# A nanobody interface on a cyanobacterial antidote protein

## The covered surface

The surface covered by the nanobody was mostly helical, with a few loop residues at the helix ends. It belonged to an addiction module antidote protein from Cyanophyceae. All structures and binding outcomes described here were computed, and none was measured.

Target sequence: MKLRDISETFEADLQDSEFVQVYLEEAMHDGTPNLLVALRNVIQANEGMADIAQEVGVGRESLYKTLSETGNPHFATIEKVIKALGLRLTIAPAAMAKASSI

Starting nanobody: QVQLQESGGGLVQPGGSLRLSCAASGFTSKFYSLSWVRQAPGEGREWVSSISIFFGEIFYAKSVKGRFTIARDNVKNTLYLLMDSLKSDDTAVYYCAKQSVLSGLDNASWGQGTQVTVSS

In silico complex, binder last:
């Protein structure tokens, strides 16, 4: 499969709200650098960089650089980006380690 | 430029039904919500219902849940509010709004409003 074909399929998936929810949840579990890149990918695929940057109160280029694997935003910035996408953060009890090993 | 135009208001008897429409245009992305908000005479604005555009999540105020239905026509870019079992305290001007997710209604874009009057 060509790299362009994979990129085009992924771009279409990033416009699907159900895919995006799962994608961001998996990226959250993988750690902050992956979450930042995942947020950028979702925003770019939906032509939302200008709108999200305005909502969060930063420049478009600043948001792009912040949402990178080497970015180090305050959590408040991450929370604002997630909320601006139309999502909310929730907290749930952690799964017990014994359950995951069975 | 965001443009919102409400229609469909009118006079109706208690227990009656009405459908409001909001023609919406001028959006660049899908990262926003559309809302119905109402204002009774001498009262502040009261949020009624919202739909998030990208995720399709629907929310209702407790006072209208089960009686009102929000819907959207993606092709015509039109927001609807289907109002059933109307009561006199539903009398208000109804506004369509583009809602900022972070600021709520503080930075919303508003339509002109449409009058709904429930009277026997």
């Amino acid at each position: 499969m060509k790299l362009r074909d994979i990129s085009e399929t992924f771009e279409a998936d990033l416009q699907d709200s159900e895919f995006v929810q799962v994608y961001l949840e998996e990226a959250m579990h993988d750690g902050t650098p992956n979450l930042l890149v995942a947020l950028r990918n979702v925003i770019q695929a939906n032509e939302g960089m200008a709108d999200i940057a305005q909502e969060v109160g930063v420049g478009r280029e600043s948001l792009y650089k912040t949402l990178s694997e080497t970015g180090n935003p305050h959590f408040a910035t991450i929370e604002k980006v997630i909320k601006a996408l139309g999502l909310r953060l929730t907290i749930a009890p952690a799964a017990m380690a014994k359950a995951s090993s069975i | 430029q965001v443009q919102l135009q409400e229609s469909g208001g009118g006079l109706v008897q208690p227990g009656g039904s009405l459908r409001l429409s909001c023609a919406a245009s001028g959006f660049t992305s899908k990262f926003y919500s559309l809302s119905w908000v109402r204002q009774a005479p001498g009262e502040g604005r009261e949020w009624v219902s919202s739909i998030s555009i990208f995720f399709g999540e629907i929310f209702y105020a407790k006072s209208v849940k089960g009686r009102f239905t929000i819907a959207r026509d993606n092709v015509k870019n039109t927001l609807y509010l289907l109002m059933d079992s109307l009561k006199s305290d539903d009398t208000a001007v109804y506004y369509c709004a583009k809602q900022s997710v972070l600021s709520g209604l503080d930075n919303a874009s508003w339509g002109q409003g449409t009058q709904v009057t429930v009277s026997s």

Residues were numbered sequentially along each chain, without an antibody numbering scheme. In the binder's CDR1, T28 and S29 hydrogen-bonded to target D51, while F31 lay among target I43, N46, G48, I52 and L85. In CDR2, F54 rested against target Q15, S17, V20 and N46, and F55 against target S17, V20, G86 and L87. In CDR3, S100 and the backbone of V101 and L102 hydrogen-bonded to target E55. Binder V101 also touched target K83, and L102 met target E55, V56, K80 and K83. This design served as the first lead.

## The CDR2 phenylalanines and the neighbouring loops

The first trial combined F54N and F55H, and our model estimated that they greatly diminished binding. Both phenylalanines had covered target S17 and V20, whereas the variant could not be placed reliably. Smaller, more polar side chains probably shielded that patch less well, although the two effects could not be separated.

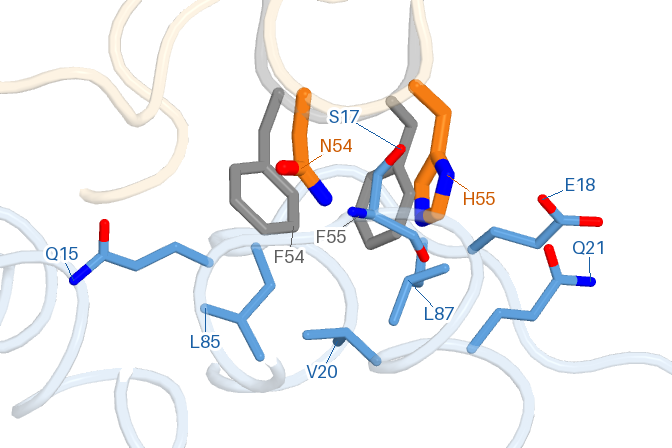
F54N and F55H laid onto the earlier pose near target Q15, S17, V20 and L87, with old side chains gray, new ones orange and target residues blue. These views use one predicted model apiece and draw its polar contacts as dashes; the text goes by what most predictions agree on, which may be fewer bonds.

For F54N with F55R, the model suggested a far lower affinity than that of the current lead. Again, no dependable complex emerged. Arginine offered length, but it presumably brought an awkward charge to the nonpolar target residues V20 and L87. Because both trials included F54N, that edit alone might have caused both losses.

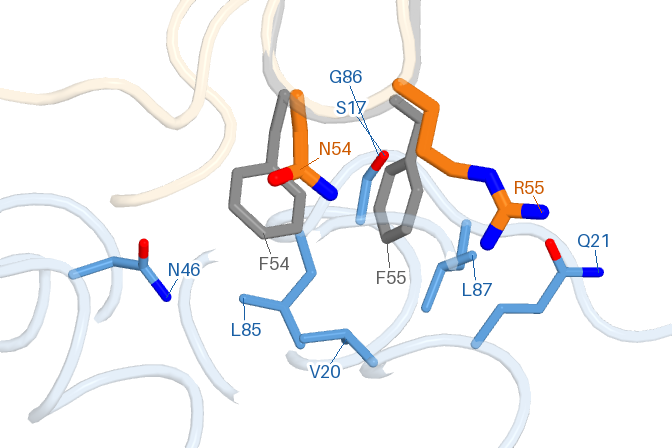
F54N and F55R laid onto the earlier pose near target S17, V20, N46 and L87.

According to the prediction, the variant with S29K and V101I bound about as well as the current lead, which was retained. Binder K29 touched target D51 without the serine's hydrogen bonds, and I101 met target G86 instead of E55 and K83. Binder T28 also lost its bond to target D51 and F31 its contact with target I43, while F55 gained target L85. The bonds to D51 therefore seemed dispensable, or at least replaceable by new packing.

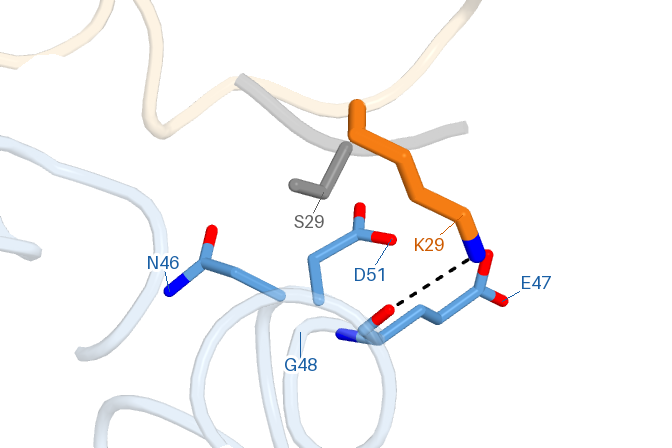
S29K beside target N46, E47, G48 and D51.

Together, F55Y and V101A were predicted to weaken binding severely. The variant had no trustworthy pose from which to read contacts. Tyrosine added a hydroxyl that may have been costly to bury near target V20 and L87, while alanine shortened a side chain that had reached target K83. Either could have been responsible.

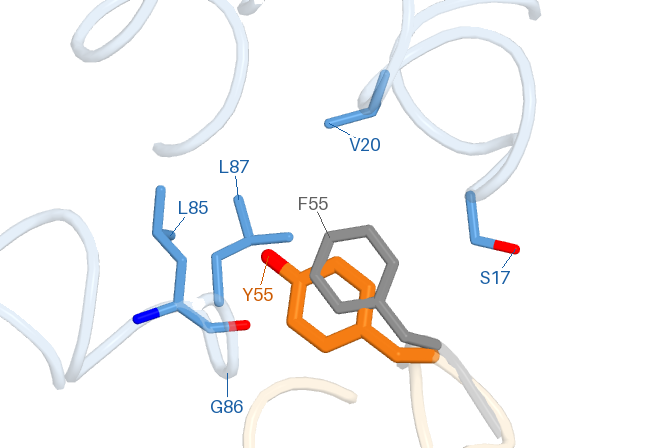
F55Y superimposed on the earlier pose, with target S17, V20, L85, G86 and L87.

## CDR3 and CDR1 along the target's E55 helix

With S100R and D106E, modelled binding got better, and both edits passed into the current lead. Binder S100 had hydrogen-bonded to target E55, and R100 lay against that residue instead. A long, positively charged side chain plausibly suited this acidic stretch of helix. Binder position 106 made no consistent target contact before or after, which made arginine the likelier contributor without isolating it.

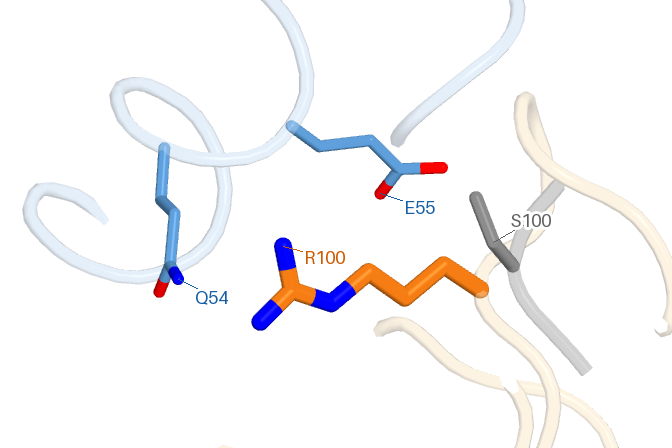
S100R beside target Q54 and E55.

Our model estimated that F31W and F54Y sharply diminished binding. In the current lead, binder F31 sat against target N46, G48, I52 and L85, and F54 against target Q15, S17, V20 and N46. The variant's placement was uncertain even though both residues remained aromatic, suggesting that at least one site poorly accommodated a larger ring system or an added hydroxyl.

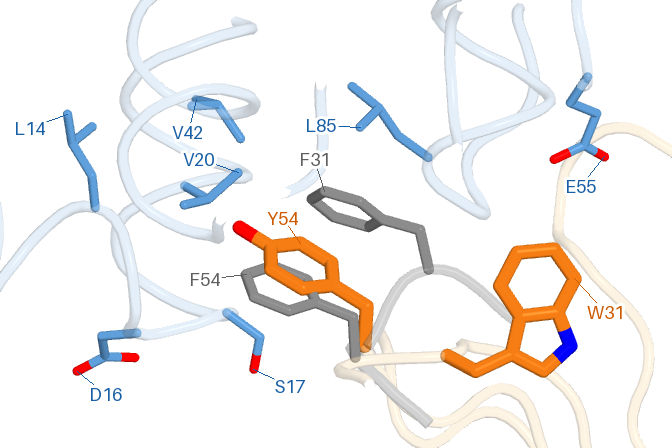
F31W and F54Y laid onto the earlier pose among target L14, S17, V20, V42 and L85.

The model suggested that F31T with R100N left affinity much lower than before. No reliable arrangement of the two proteins was found. Threonine was probably too short to replace the ring against target I52 and L85, and asparagine removed the positive charge beside target E55.

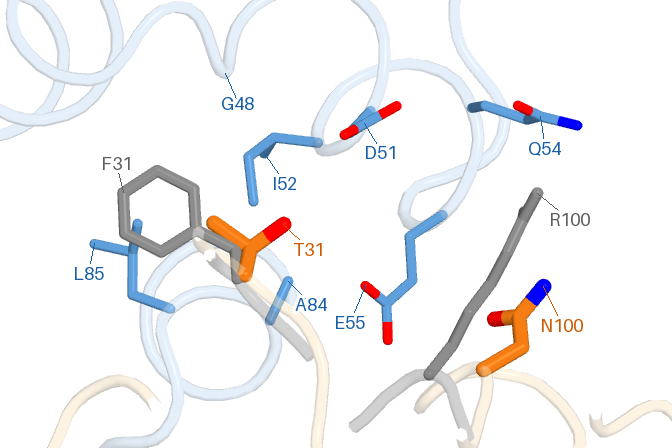
F31T and R100N superimposed on the earlier pose near target G48, I52, E55 and L85.

According to the prediction, the variant carrying T28R and F31R bound far worse than the current lead. In principle, an arginine replacing binder T28 could have paired with target D51, the threonine's partner, but no credible pose showed this. At binder position 31, arginine would have put a charge against target I52 and L85, a likely penalty.

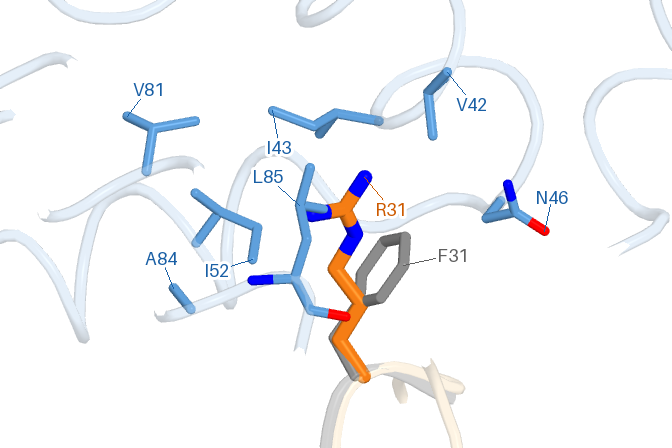
F31R laid onto the earlier pose among target I43, N46, I52 and L85.

The single edit R100K had essentially no effect on predicted binding, so arginine stayed. Lysine preserved the contact with target E55 and added a hydrogen bond to target Q54, which brought no evident benefit. The length and positive charge shared by the two side chains appeared to matter more than their exact end groups.

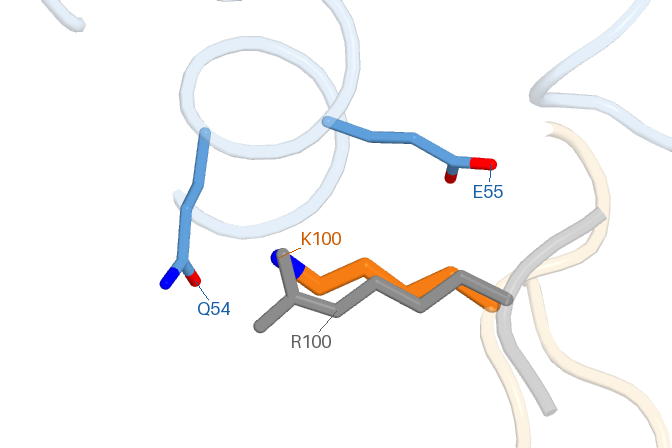
R100K beside target Q54 and E55.

When R100Y was paired with V101D, computed binding became much worse. Binder R100 and V101 had both engaged target E55, and the variant could not be positioned with confidence. Removing a positive charge while adding a negative one may have disfavoured this acidic neighbourhood, but the tyrosine's shape or the aspartate's short reach could also have mattered.

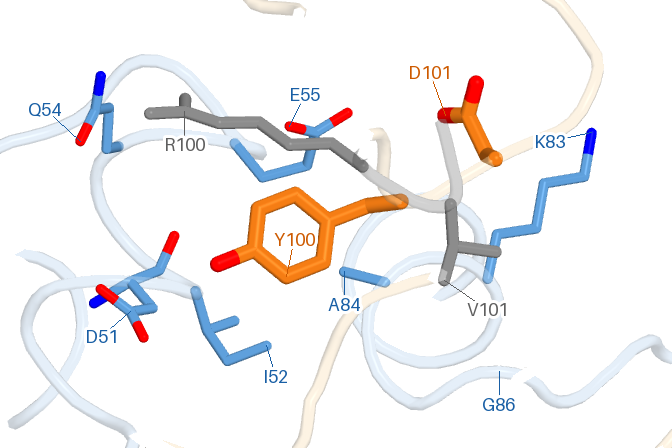
R100Y and V101D near target D51, Q54, E55, K83 and A84.

## Around the target's G86 loop

Our model estimated that S52Q boosted binding, and this variant became the current lead. Binder S52 had made no lasting contact, whereas the longer glutamine reached target G86. Glycine has no side chain to shield its backbone, so the extra reach probably let CDR2 settle against the loop itself. The gain came from this edit alone, despite binder V101 losing contact with target K83.

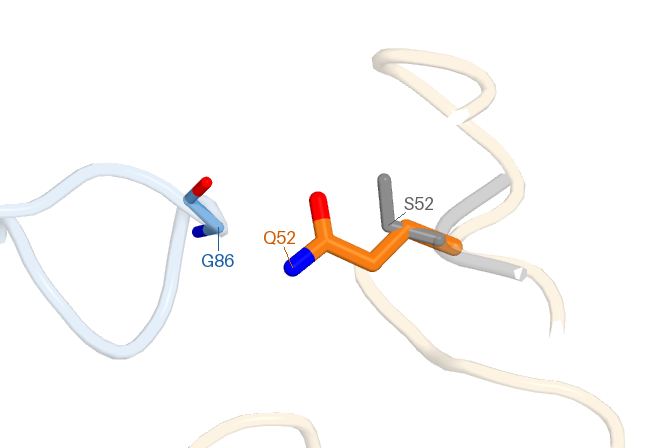
S52Q beside target G86.

The model suggested that F55W and V101E left affinity higher than before, and both were carried forward. In the preceding lead, binder F55 had touched target S17, L85, G86 and L87. Tryptophan extended that coverage to target V20 and Q21 and hydrogen-bonded to the backbone of L85, consistent with its broader ring and its NH donor. Binder E101 kept the valine's backbone bond to target E55 and its contacts with target A84 and G86, so an acidic residue could be accommodated there. Binder F31 lost target G48, and R100 lost target Q54. The contacts pointed to tryptophan as the source of the gain, although it was not tested alone.

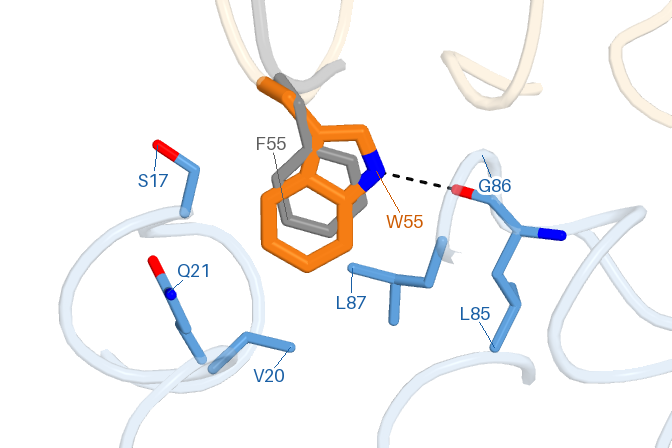
F55W among target S17, V20, Q21, L85, G86 and L87.

According to the prediction, the variant with Q52R and L102A bound worse than the current lead. Binder Q52 had by then formed a hydrogen bond to the backbone of target G86, and arginine preserved it. Binder L102 had spanned target E55, K80, K83 and A84, but alanine touched only K83 and lost the backbone bond to E55. Binder W55 also lost target V20, Q21 and G86. A new backbone bond from binder S29 to target D51 and a contact from E101 to target L85 did not compensate. Shortening the leucine seemed the likelier cause, though arginine might have disturbed CDR2.

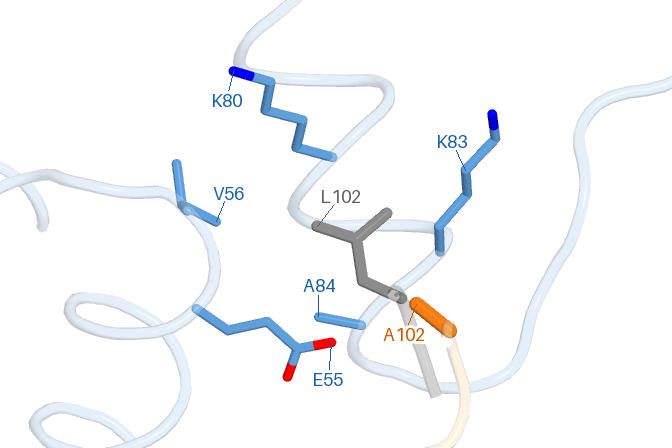
L102A beside target E55, V56, K80, K83 and A84.

## The target's S17 helix and the adjoining patches

F31W combined with F54V was expected to weaken binding greatly. Binder W31 kept the phenylalanine's partners, added target G48 and D51, and hydrogen-bonded to the backbone of target N46. Binder V54, however, touched only target N46, where F54 had covered Q15, S17 and V20. Binder W55 gained target Q15 but lost Q21, G86 and L87, while binder K30 gained packing and a hydrogen bond with target N46. The added CDR1 contacts apparently could not make up for the disruption of CDR2.

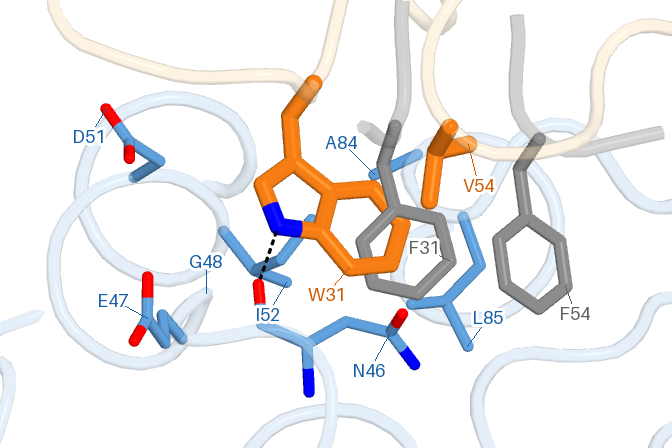
F31W and F54V with target N46, G48, D51, I52 and L85.

With F54E and L102T, predicted binding got far worse. The model gave no convincing pose. Glutamate placed a charge where a ring had covered target V20, and threonine offered less nonpolar surface to target A84 and the hydrocarbon stems of K80 and K83. Two separate areas of packing may thus have suffered at once.

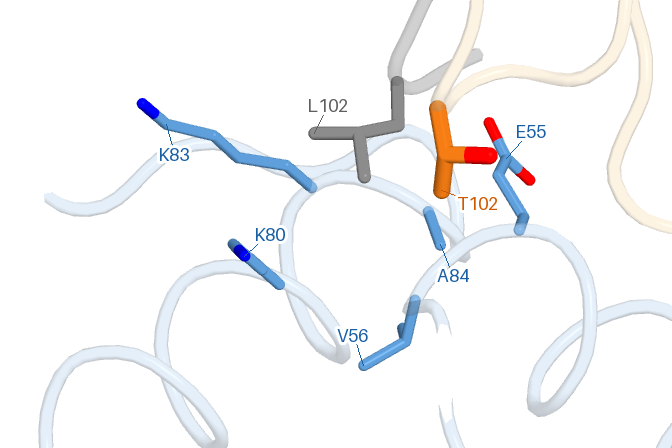
L102T laid onto the earlier pose near target E55, V56, K80, K83 and A84.

Our model estimated that S29Y and W55M diminished binding. Binder S29 had only grazed the target, and tyrosine came to rest against target D51, while binder K30 gained a hydrogen bond to target N46. Methionine retained target Q21, G86 and L87 but lost S17, V20 and the bond to the L85 backbone. A flexible chain without a donor was probably an incomplete substitute for the indole ring.

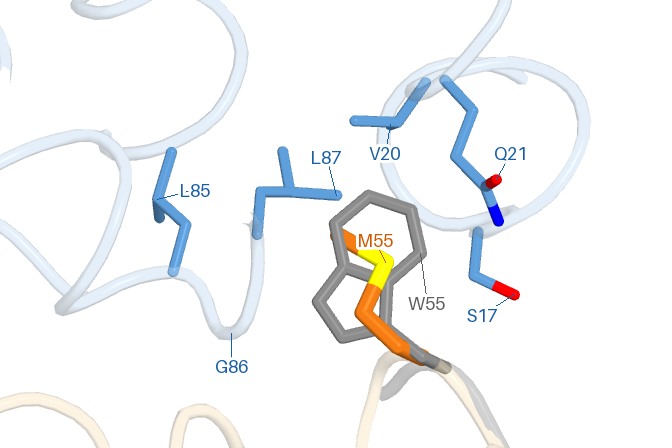
W55M among target S17, V20, Q21, L85, G86 and L87.

For S29Q with W55L, the model suggested a lower affinity, and the current lead stood. Binder Q29 touched target D51, but leucine retained only target G86 and L87 of the tryptophan's partners. Elsewhere, binder K30 met target N46, R100 hydrogen-bonded to target Q54, and L102 lost target A84. As with methionine, the loss plausibly reflected reduced coverage of the target's S17 helix, although the accompanying CDR1 edit prevented firm attribution.

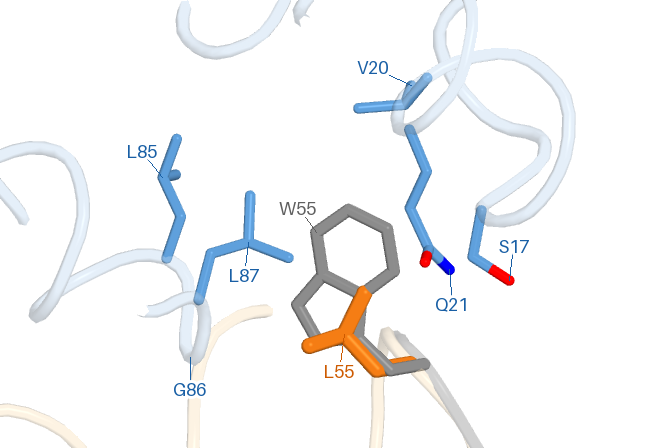
W55L among target S17, V20, Q21, L85, G86 and L87.

## The interface as a whole

The best design overall arose in the twelfth trial and carried S52Q, F55W, S100R, V101E and D106E. It was predicted to bind far better than the starting nanobody, and its interface was modelled with confidence.

Final sequence: QVQLQESGGGLVQPGGSLRLSCAASGFTSKFYSLSWVRQAPGEGREWVSSIQIFWGEIFYAKSVKGRFTIARDNVKNTLYLLMDSLKSDDTAVYYCAKQRELSGLENASWGQGTQVTVSS

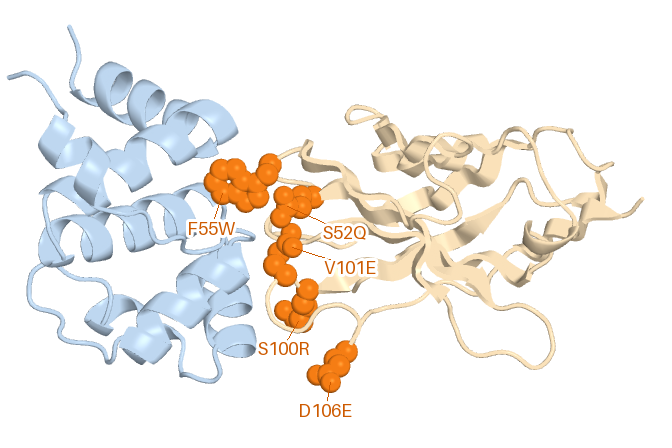
The final complex, with the target pale blue, the binder pale orange and side chains that differ from the start as orange spheres.

The predictions favoured an interface carried by four largely nonpolar binder residues. F31 lay against target N46, I52 and L85, and F54 covered target Q15, S17 and V20. W55 bridged the target's S17 helix and G86 loop while bonding to the L85 backbone, and L102 spanned target E55, K80, K83 and A84. Around these, the model preferred a glutamine at binder position 52 to reach target G86, and a long cationic side chain at position 100 beside target E55, which also held the CDR3 backbone. Binder position 101 accepted valine, isoleucine or glutamate, and E106 had no evident interface role.

The predictions argued against smaller or charged replacements at the four nonpolar positions, and against assuming that aromatic residues were interchangeable. Every variant that altered binder F31, F54 or L102 fared worse, although each carried two edits. Extra contacts near target N46 and D51 never offset a loss of packing by CDR2.